# Fitting a minibinder to a helical patch on a sugar phosphate isomerase

A leucine sits amid a helical patch on a sugar phosphate isomerase from Actinomycetes, surrounded by alanines and charged side chains. A 66-residue minibinder is modelled against this surface. All structures and effects here come from prediction, and none has been confirmed by experiment.

Target sequence: MTGKGALGNGWSADEAARAKLLAGVSAAEIAELYRYGDTHEKLAILKALELEDIEQAVGSHGTALIEDAIRTNDQRLLAAALGPYATKHLSRTAFRQAVLKCVFAGVPLAAVDGLPERADDELRRMMADFAAERRAAGRSVPVDLQPYLEG

Starting binder: MIRVIVEFEDKDGNILRIEVDENSVPLKPGLSKEERKRKIILAMVKQISYYRPSSDTLVSVEIEED

Predicted starting complex, target first:
């Protein structure tokens, strides 16, 4: 258990410890812990989803955890939900909607894993519609949206 | 007896050891060994949430069984 490797970079020590422990429990128990957990427990679970052991432990339930996190207004949970696990497992429709929620909520788009590769024509059109609505209302358009508005 | 141990090291080299065992966790009678282990693991996951080691390093996570 070093602070380097899969669990060291960008993780607090408590998050790394929880990730190692979670590989030993069932998917239903992880989901229950998430549902009733505080924000730190939820973040630890969401960050851990990129680890193969945790991905396997949650099985088919992992997308429900991501979708629950996306439904919140907490920027940290939204950003943590849109890591490599979401890139691999979230449907295109759900991904597009989650990205737009990031734009609305002020989550930096750099936090969304794989966005340059996954911003298809439909997502870009949805972003353009959002920008047009903001301009029509006299509001600014987030600067990190600009690369996606021109293709 | 099932026991879960987590150790953190602070920037000064001091070790914080957190331990949860079957005596600290309310367990129903009749649970299998694996079910008991999972409940004790979950109790440790929750107990770590009260610990905020911004500069600490994870030293070890161990699960001990009799």
């Amino acid at each position: 258990m070093t602070g380097k490797g899969a669990l060291g970079n960008g993780w607090s020590a408590d998050e790394a410890a929880r990730a190692k422990l979670l590989a030993g429990v069932s998917a239903a128990e992880i989901a229950e812990l998430y549902r009733y957990g505080d924000t730190h427990e939820k973040l630890a679970i969401l960050k851990a989803l990129e680890l193969e052991d945790i991905e396997q432990a949650v099985g088919s339930h992992g997308t429900a955890l991501i979708e629950d996190a996306i439904r919140t207004n907490d920027q940290r949970l939204l950003a943590a939900a849109l890591g490599p696990y979401a890139t691999k497992h979230l449907s295109r429709t759900a991904f597009r909607q989650a990205v737009l929620k990031c734009v609305f909520a002020g989550v930096p788009l750099a936090a969304v894993d794989g966005l340059p590769e996954r911003a298809d024509d439909e997502l870009r059109r949805m972003m353009a519609d959002f920008a047009a609505e903001r301009r029509a209302a006299g509001r600014s358009v987030p600067v990190d949206l600009q690369p996606y508005l021109e293709g | 007896m099932i026991r879960v141990i987590v150790e953190f090291e602070d920037k000064d080299g001091n070790i914080l050891r957190i331990e949860v065992d079957e005596n600290s966790v309310p367990l129903k009678p009749g649970l299998s060994k694996e079910e008991r282990k999972r409940k004790i693991i979950l109790a440790m996951v929750k107990q770590i949430s009260y610990y905020r080691p911004s500069s600490d390093t994870l030293v070890s996570v161990e699960i001990e069984e009799d």

The binder's first helix lies across target L21, with R38 near target E29 and I48 near target D14. From the binder's strands, F8, L58 and V61 gather around target A17. Each variant makes several binder edits together and is compared with the baseline, the best design so far.

## 1. R52->L, D56->S, V61->N

Predicted affinity decreases. Binder V61 rests against target A17, K20 and L21. Asparagine keeps the latter two and hydrogen-bonds to the A17 backbone, but puts a polar group in a largely nonpolar spot. L52 reaches target A13 and D14, S56 stays peripheral, and binder F8, K46 and I48 each lose a contact. Those losses may outweigh the gains.

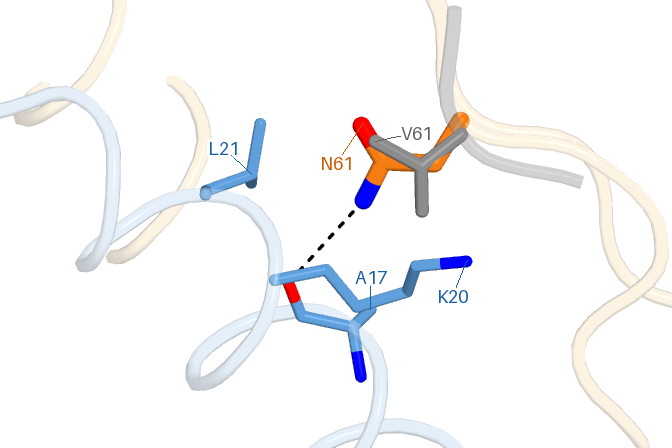
V61->N beside target A17, K20 and L21, with the old side chain gray, the new one orange and target residues blue. Only one of the repeated predictions is pictured each time, with dashes for its possible hydrogen bonds; the text follows the consensus of the predictions, so the two can differ.

## 2. E34->D, K46->R, D56->M

Predicted binding is about the same. Binder position 46 trades its contact with target L33 for a salt bridge to target E41, perhaps an even exchange. Position 34 stays off the interface and 56 still just grazes target A13. The starting design remains the baseline.

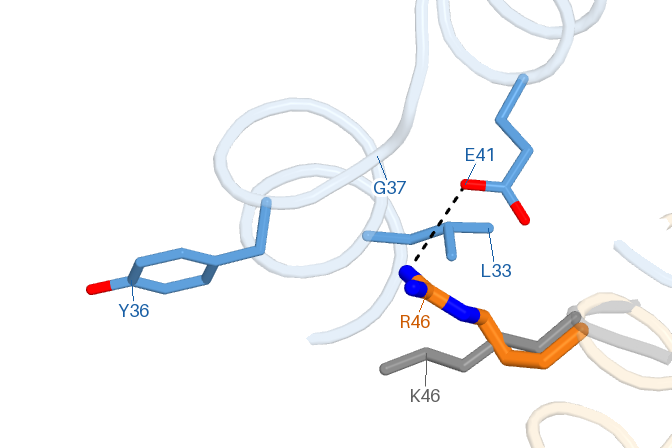
K46->R with target L33, Y36, G37 and E41.

## 3. Y51->H, P53->K, S60->M

These edits leave predicted affinity essentially unchanged. Lysine gives up the contact binder P53 made with target D14, despite its complementary charge. H51 brushes D14 as tyrosine did, and position 60 stays clear of the target, suggesting that these side chains contribute little here.

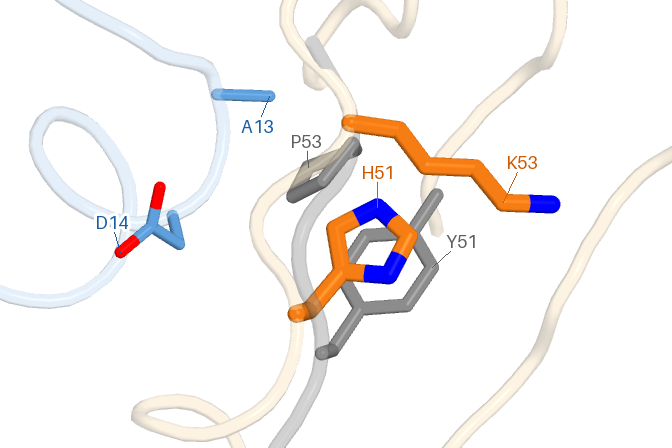
P53->K and Y51->H near target A13 and D14.

## 4. R38->T, K46->N, R52->Q

Predicted binding is weaker. Binder R38 lies against target V25 and forms a salt bridge with target E29, whereas the short, neutral threonine meets only target L33. N46 hydrogen-bonds to target H40, and Q52 makes no lasting contact. The binder shifts, separating its I41 from target G24 and its L42 from V25 and E29, as though this end of the helix has lost an anchor.

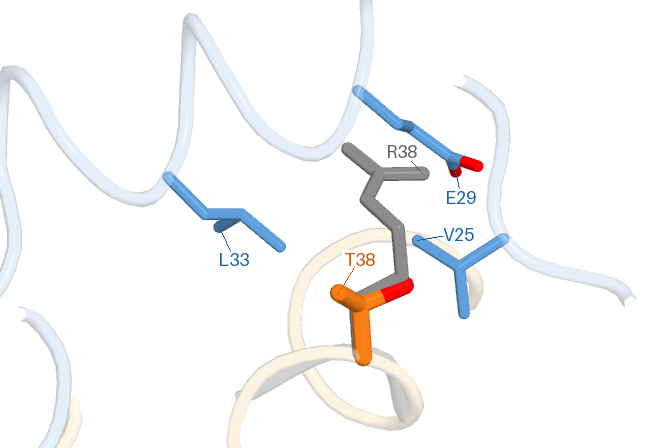
R38->T with target V25, E29 and L33, the old binder superimposed on the new pose.

## 5. L42->I, V45->I, K46->R

Predicted affinity increases, and all three edits enter the baseline. At binder position 45, isoleucine keeps valine's contacts with target R18, L21 and L33 and also reaches L22. Its extra carbon plausibly fills this hydrophobic hollow better. I42 holds target E29 and L33 but loses V25, while R46 lies against L33 as lysine did. No edit's share is isolated.

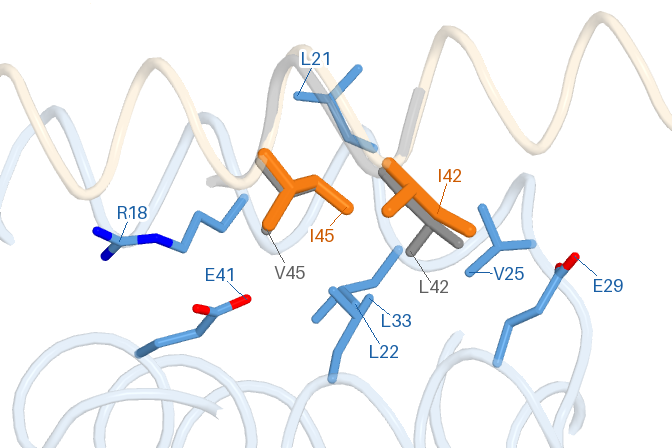
V45->I and L42->I among target R18, L21, L22, V25, E29, L33 and E41.

## 6. R52->L, S54->G, L58->K

Predicted binding is much weaker. In the baseline, binder L58 covers target A13, A16, A17 and K20, and R52 forms a salt bridge with target D38. Neither replacement holds a contact, nor does G54. Lysine is probably a poor match for an alanine surface bordered by another lysine, and new contacts from binder T57 and V59 do not appear to compensate.

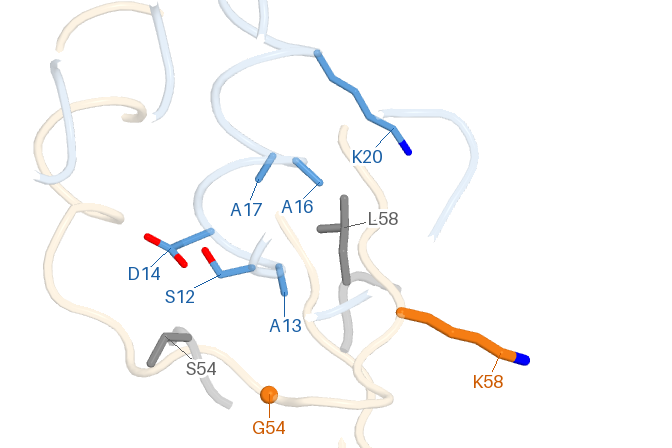
L58->K and S54->G with target S12, A13, D14, A16, A17 and K20.

## 7. I42->R, I45->F, L58->G

The variant shows a decrease in predicted affinity. Binder F45 extends to target E41 and the target's own I45, and R42 gains a salt bridge with target E32 while leaving E29. Glycine, however, removes the side chain covering target A13, A16, A17 and K20. That loss may dominate, although the larger helix residues could also fit poorly.

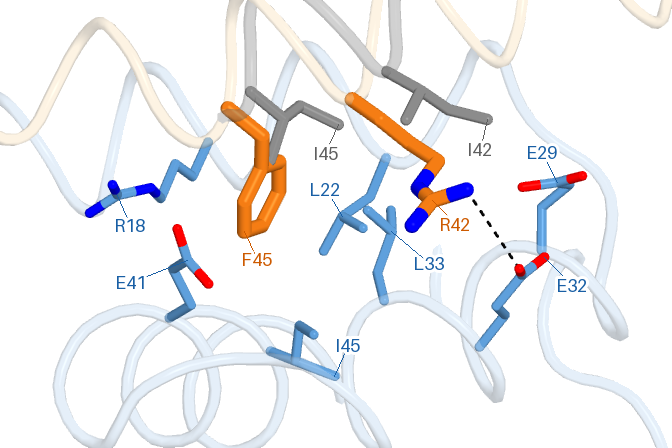
I45->F and I42->R with target R18, L22, E29, E32, L33, E41 and I45.

## 8. I41->Y, I48->Q, S54->L

Predicted affinity decreases sharply, and the model cannot place the binder reliably. Baseline I41 fits against target L21, G24 and V25, where glycine allows a close approach that tyrosine might obstruct. Glutamine also replaces the nonpolar surface that binder I48 offers target D14 and R18, while L54 alters a peripheral loop. The cause remains uncertain.

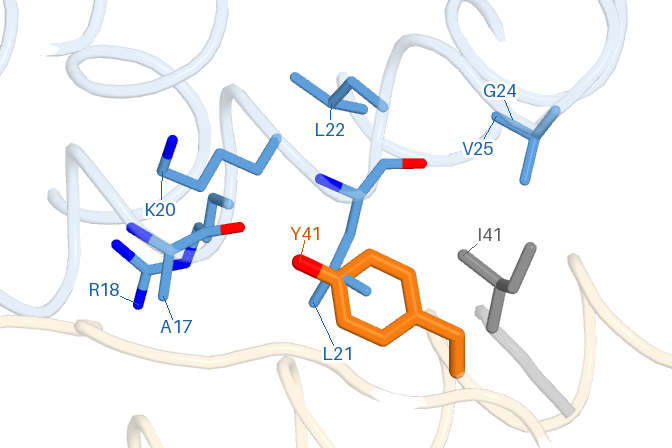
I41->Y overlaid on the earlier design's pose, with target A17, R18, K20, L21, L22, G24 and V25.

## 9. R38->L, R52->I, V61->I

Predicted binding weakens considerably. Removing both binder arginines eliminates the salt bridges to target E29 and D38: L38 retains only target V25, and I52 has no stable partner. I61 keeps valine's contacts with target A17, K20 and L21, so the lost charge pairs are the likelier explanation.

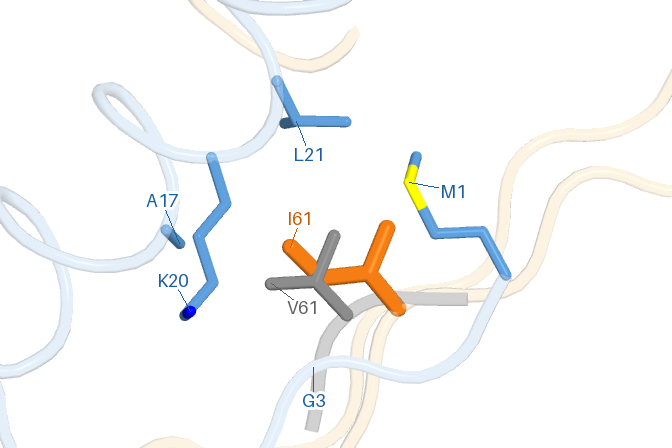
V61->I with target M1, G3, A17, K20 and L21.

## 10. M44->Q, L58->P, V61->T

A large decrease in predicted affinity follows. Binder P58 loses leucine's hold on the alanine surface, and proline, lacking a backbone NH, may disturb the strand. T61 leaves target A17, while Q44 still meets target L21 but with a more polar side chain. Together they probably erode the hydrophobic cover of this helix.

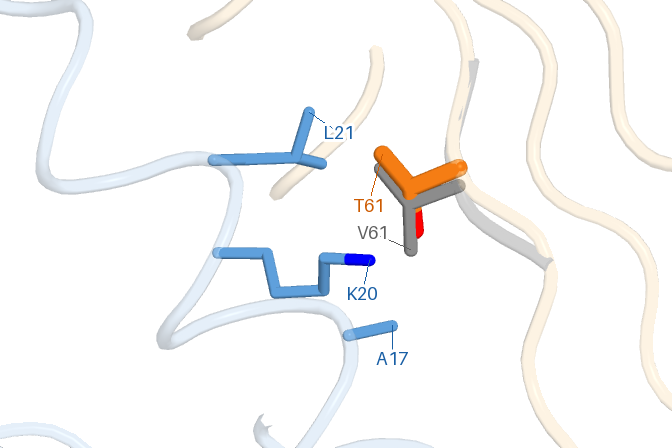
V61->T beside target A17, K20 and L21.

## 11. K39->Q, P53->V, D56->M

Predicted binding is stronger, and this variant becomes the baseline. Binder V53 meets target D14 as proline did, while Q39 and M56 only skim target E29 and A13. Binder S49 gains a hydrogen bond to target D38, and L58 loses target A13. A subtle reseating may help, but the contacts do not clearly explain the gain, and D56->M also appeared in the neutral variant 2.

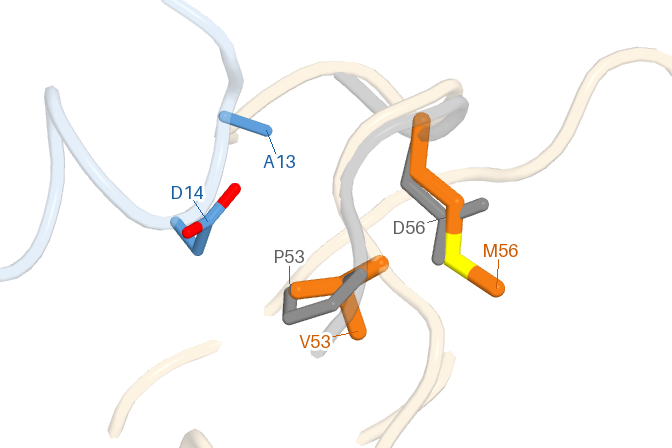
P53->V and D56->M near target A13 and D14.

## 12. I42->F, I48->Q, L58->F

Here predicted affinity decreases. Binder F58 adds target A13, F42 exchanges target V25 for E32, and Q48 replaces packing against target D14 and R18 with hydrogen bonds to D14. Meanwhile, binder I45 loses R18, V61 loses target A17, and S49 loses its bond to target D38. The bulkier rings may unsettle their neighbors' fit.

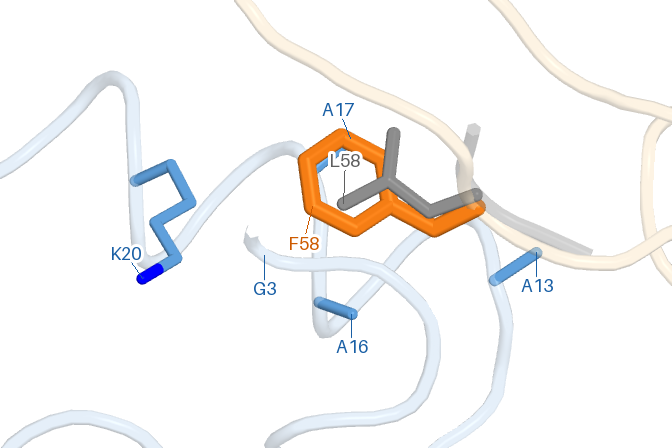
L58->F with target G3, A13, A16, A17 and K20, the old binder superimposed on the new pose.

## 13. F8->K, I41->W, R46->K

Predicted binding is far weaker, with no trustworthy placement of the binder. Lysine puts a charge where binder F8 covered target A13 and A17, and tryptophan, like tyrosine earlier, may be too large beside target G24. K46 merely restores the starting residue, making it the least likely cause.

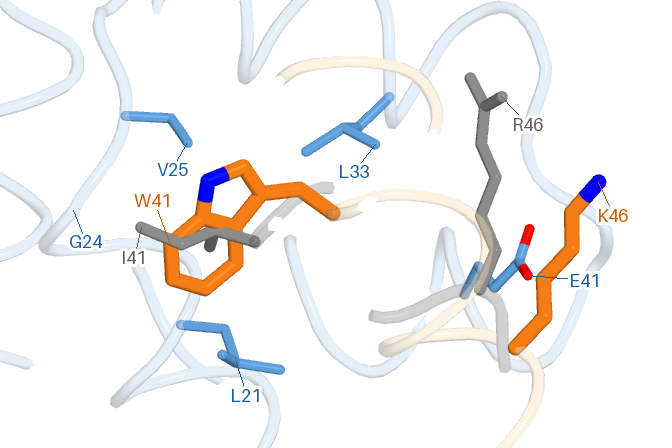
I41->W and R46->K with target L21, G24, V25, L33 and E41.

## 14. R38->L, S49->H, S54->K

Predicted affinity decreases steeply, and the binding geometry becomes uncertain. Leucine cannot reproduce binder R38's salt bridge with target E29. Binder S49 hydrogen-bonds to target R18, D38 and E41 in the baseline, a network that histidine could crowd. Position 54 had only marginal contacts, though its contribution cannot be separated.

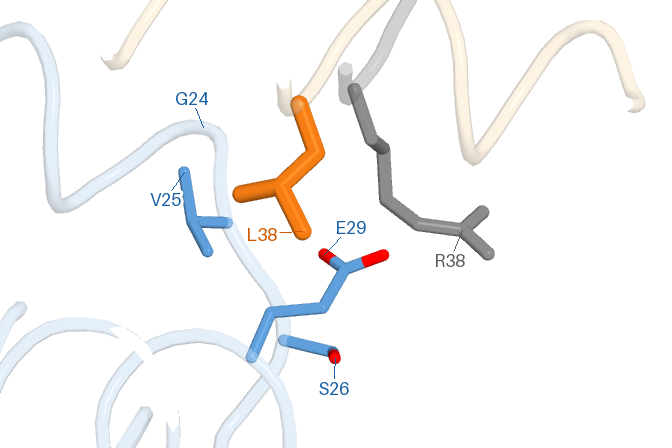
R38->L with target G24, V25, S26 and E29.

## 15. R38->V, I42->F, I48->F

The variant has much weaker predicted binding. Binder F48 adds target A17 and L21, but I45 loses target L21 and L33, suggesting that the new rings displace existing packing. V38 touches target E29 without a salt bridge, and both it and F42 lose target V25.

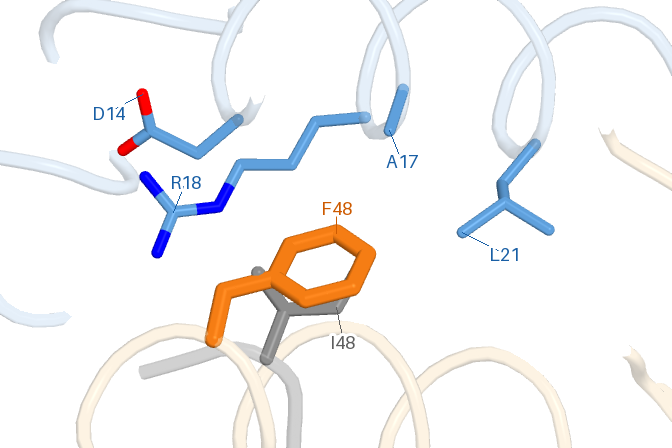
I48->F among target D14, A17, R18 and L21.

## 16. R38->L, V53->L, M56->L

Predicted affinity decreases greatly. The binder's loop leucines keep their predecessors' contacts, and L38 still lies against target V25 and E29, so the clearest chemical change is the missing salt bridge. Binder I41, I42 and I45 also lose target G24, V25 and L22, respectively, consistent with arginine helping to seat the helix.

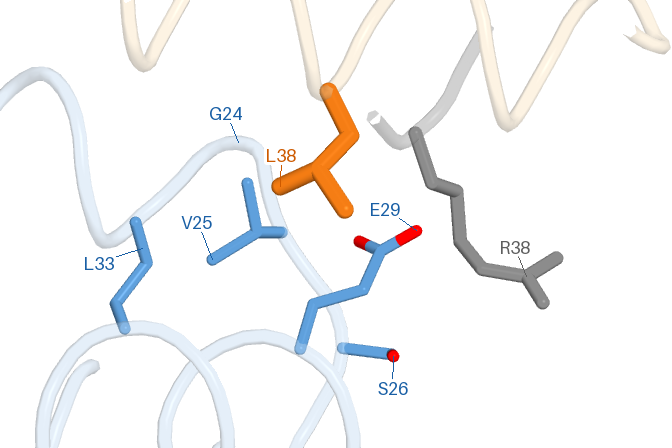
R38->L with target G24, V25, S26, E29 and L33.

## 17. F8->H, Q39->L, I42->V

Predicted binding is substantially weaker. Binder H8 loses target A13 and A17, the shorter V42 no longer reaches target L33, and L39 stays marginal. The binder moves, regaining its R52 salt bridge to target D38 but pulling M44 off target L21 and I45 off target R18. Reduced hydrophobic contact at both ends may explain the shift.

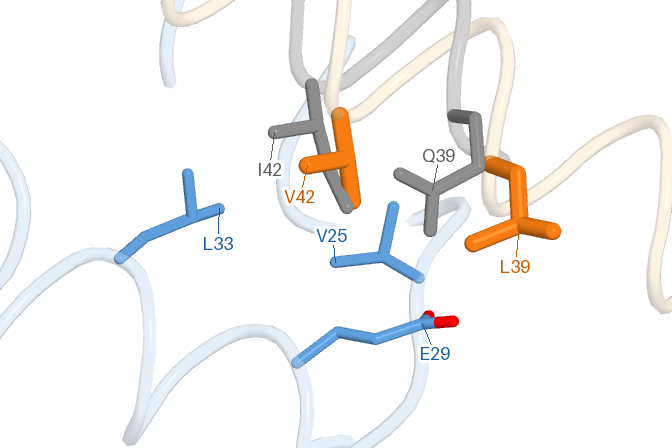
I42->V and Q39->L with target V25, E29 and L33.

## 18. I45->T, S49->W, S54->E

Predicted affinity decreases. Binder T45 keeps the backbone hydrogen bond to target R18, but its packing shrinks to target L21 alone, leaving L22 and L33. W49 leans against target R18, H40 and E41 in place of serine's hydrogen bonds, and E54 stays peripheral. A polar group in the hydrophobic hollow and bulk in the polar network both seem unsuitable.

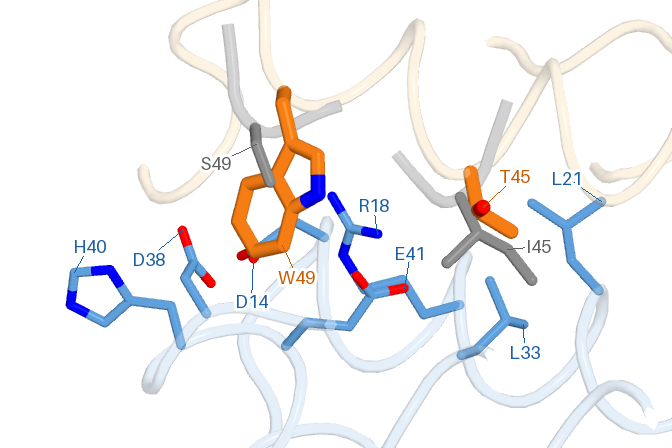
I45->T and S49->W with target D14, R18, L21, L33, D38, H40 and E41.

## The resulting design

Variant 11 is the best overall, carrying K39->Q, L42->I, V45->I, K46->R, P53->V and D56->M. Its interface is confidently modelled, and its predicted binding is much stronger than that of the starting design.

Final binder: MIRVIVEFEDKDGNILRIEVDENSVPLKPGLSKEERKRQIIIAMIRQISYYRVSSMTLVSVEIEED

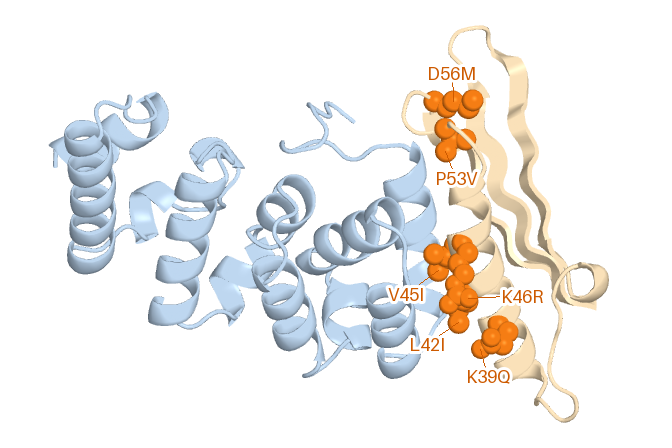
The final complex, with the target pale blue, the binder pale orange and side chains that differ from the start as orange spheres.

## What this target wants

Because the edits come in groups, each preference is an inference. The predictions favor medium-sized hydrophobic side chains over target L21, L22, V25 and L33: isoleucine at binder positions 41, 42 and 45, supported by M44. Binder I48 continues this face toward target D14 and R18, while F8, L58 and V61 cover the surface around target A17.

At the edges, they favor binder R38 paired with target E29, and a small hydrogen-bonding serine at 49 among target R18, D38 and E41. Every variant replacing R38 has weaker predicted binding, as does every variant replacing R52, although the latter's contacts vary. Binder positions 34, 51, 53, 56 and 60 appear more tolerant.

The predictions disfavor large aromatics at binder 41, 42 and 49, polar replacements in the hydrophobic face, and loss of the leucine at 58. An added salt bridge or hydrogen bond does not reliably make up for disturbed packing.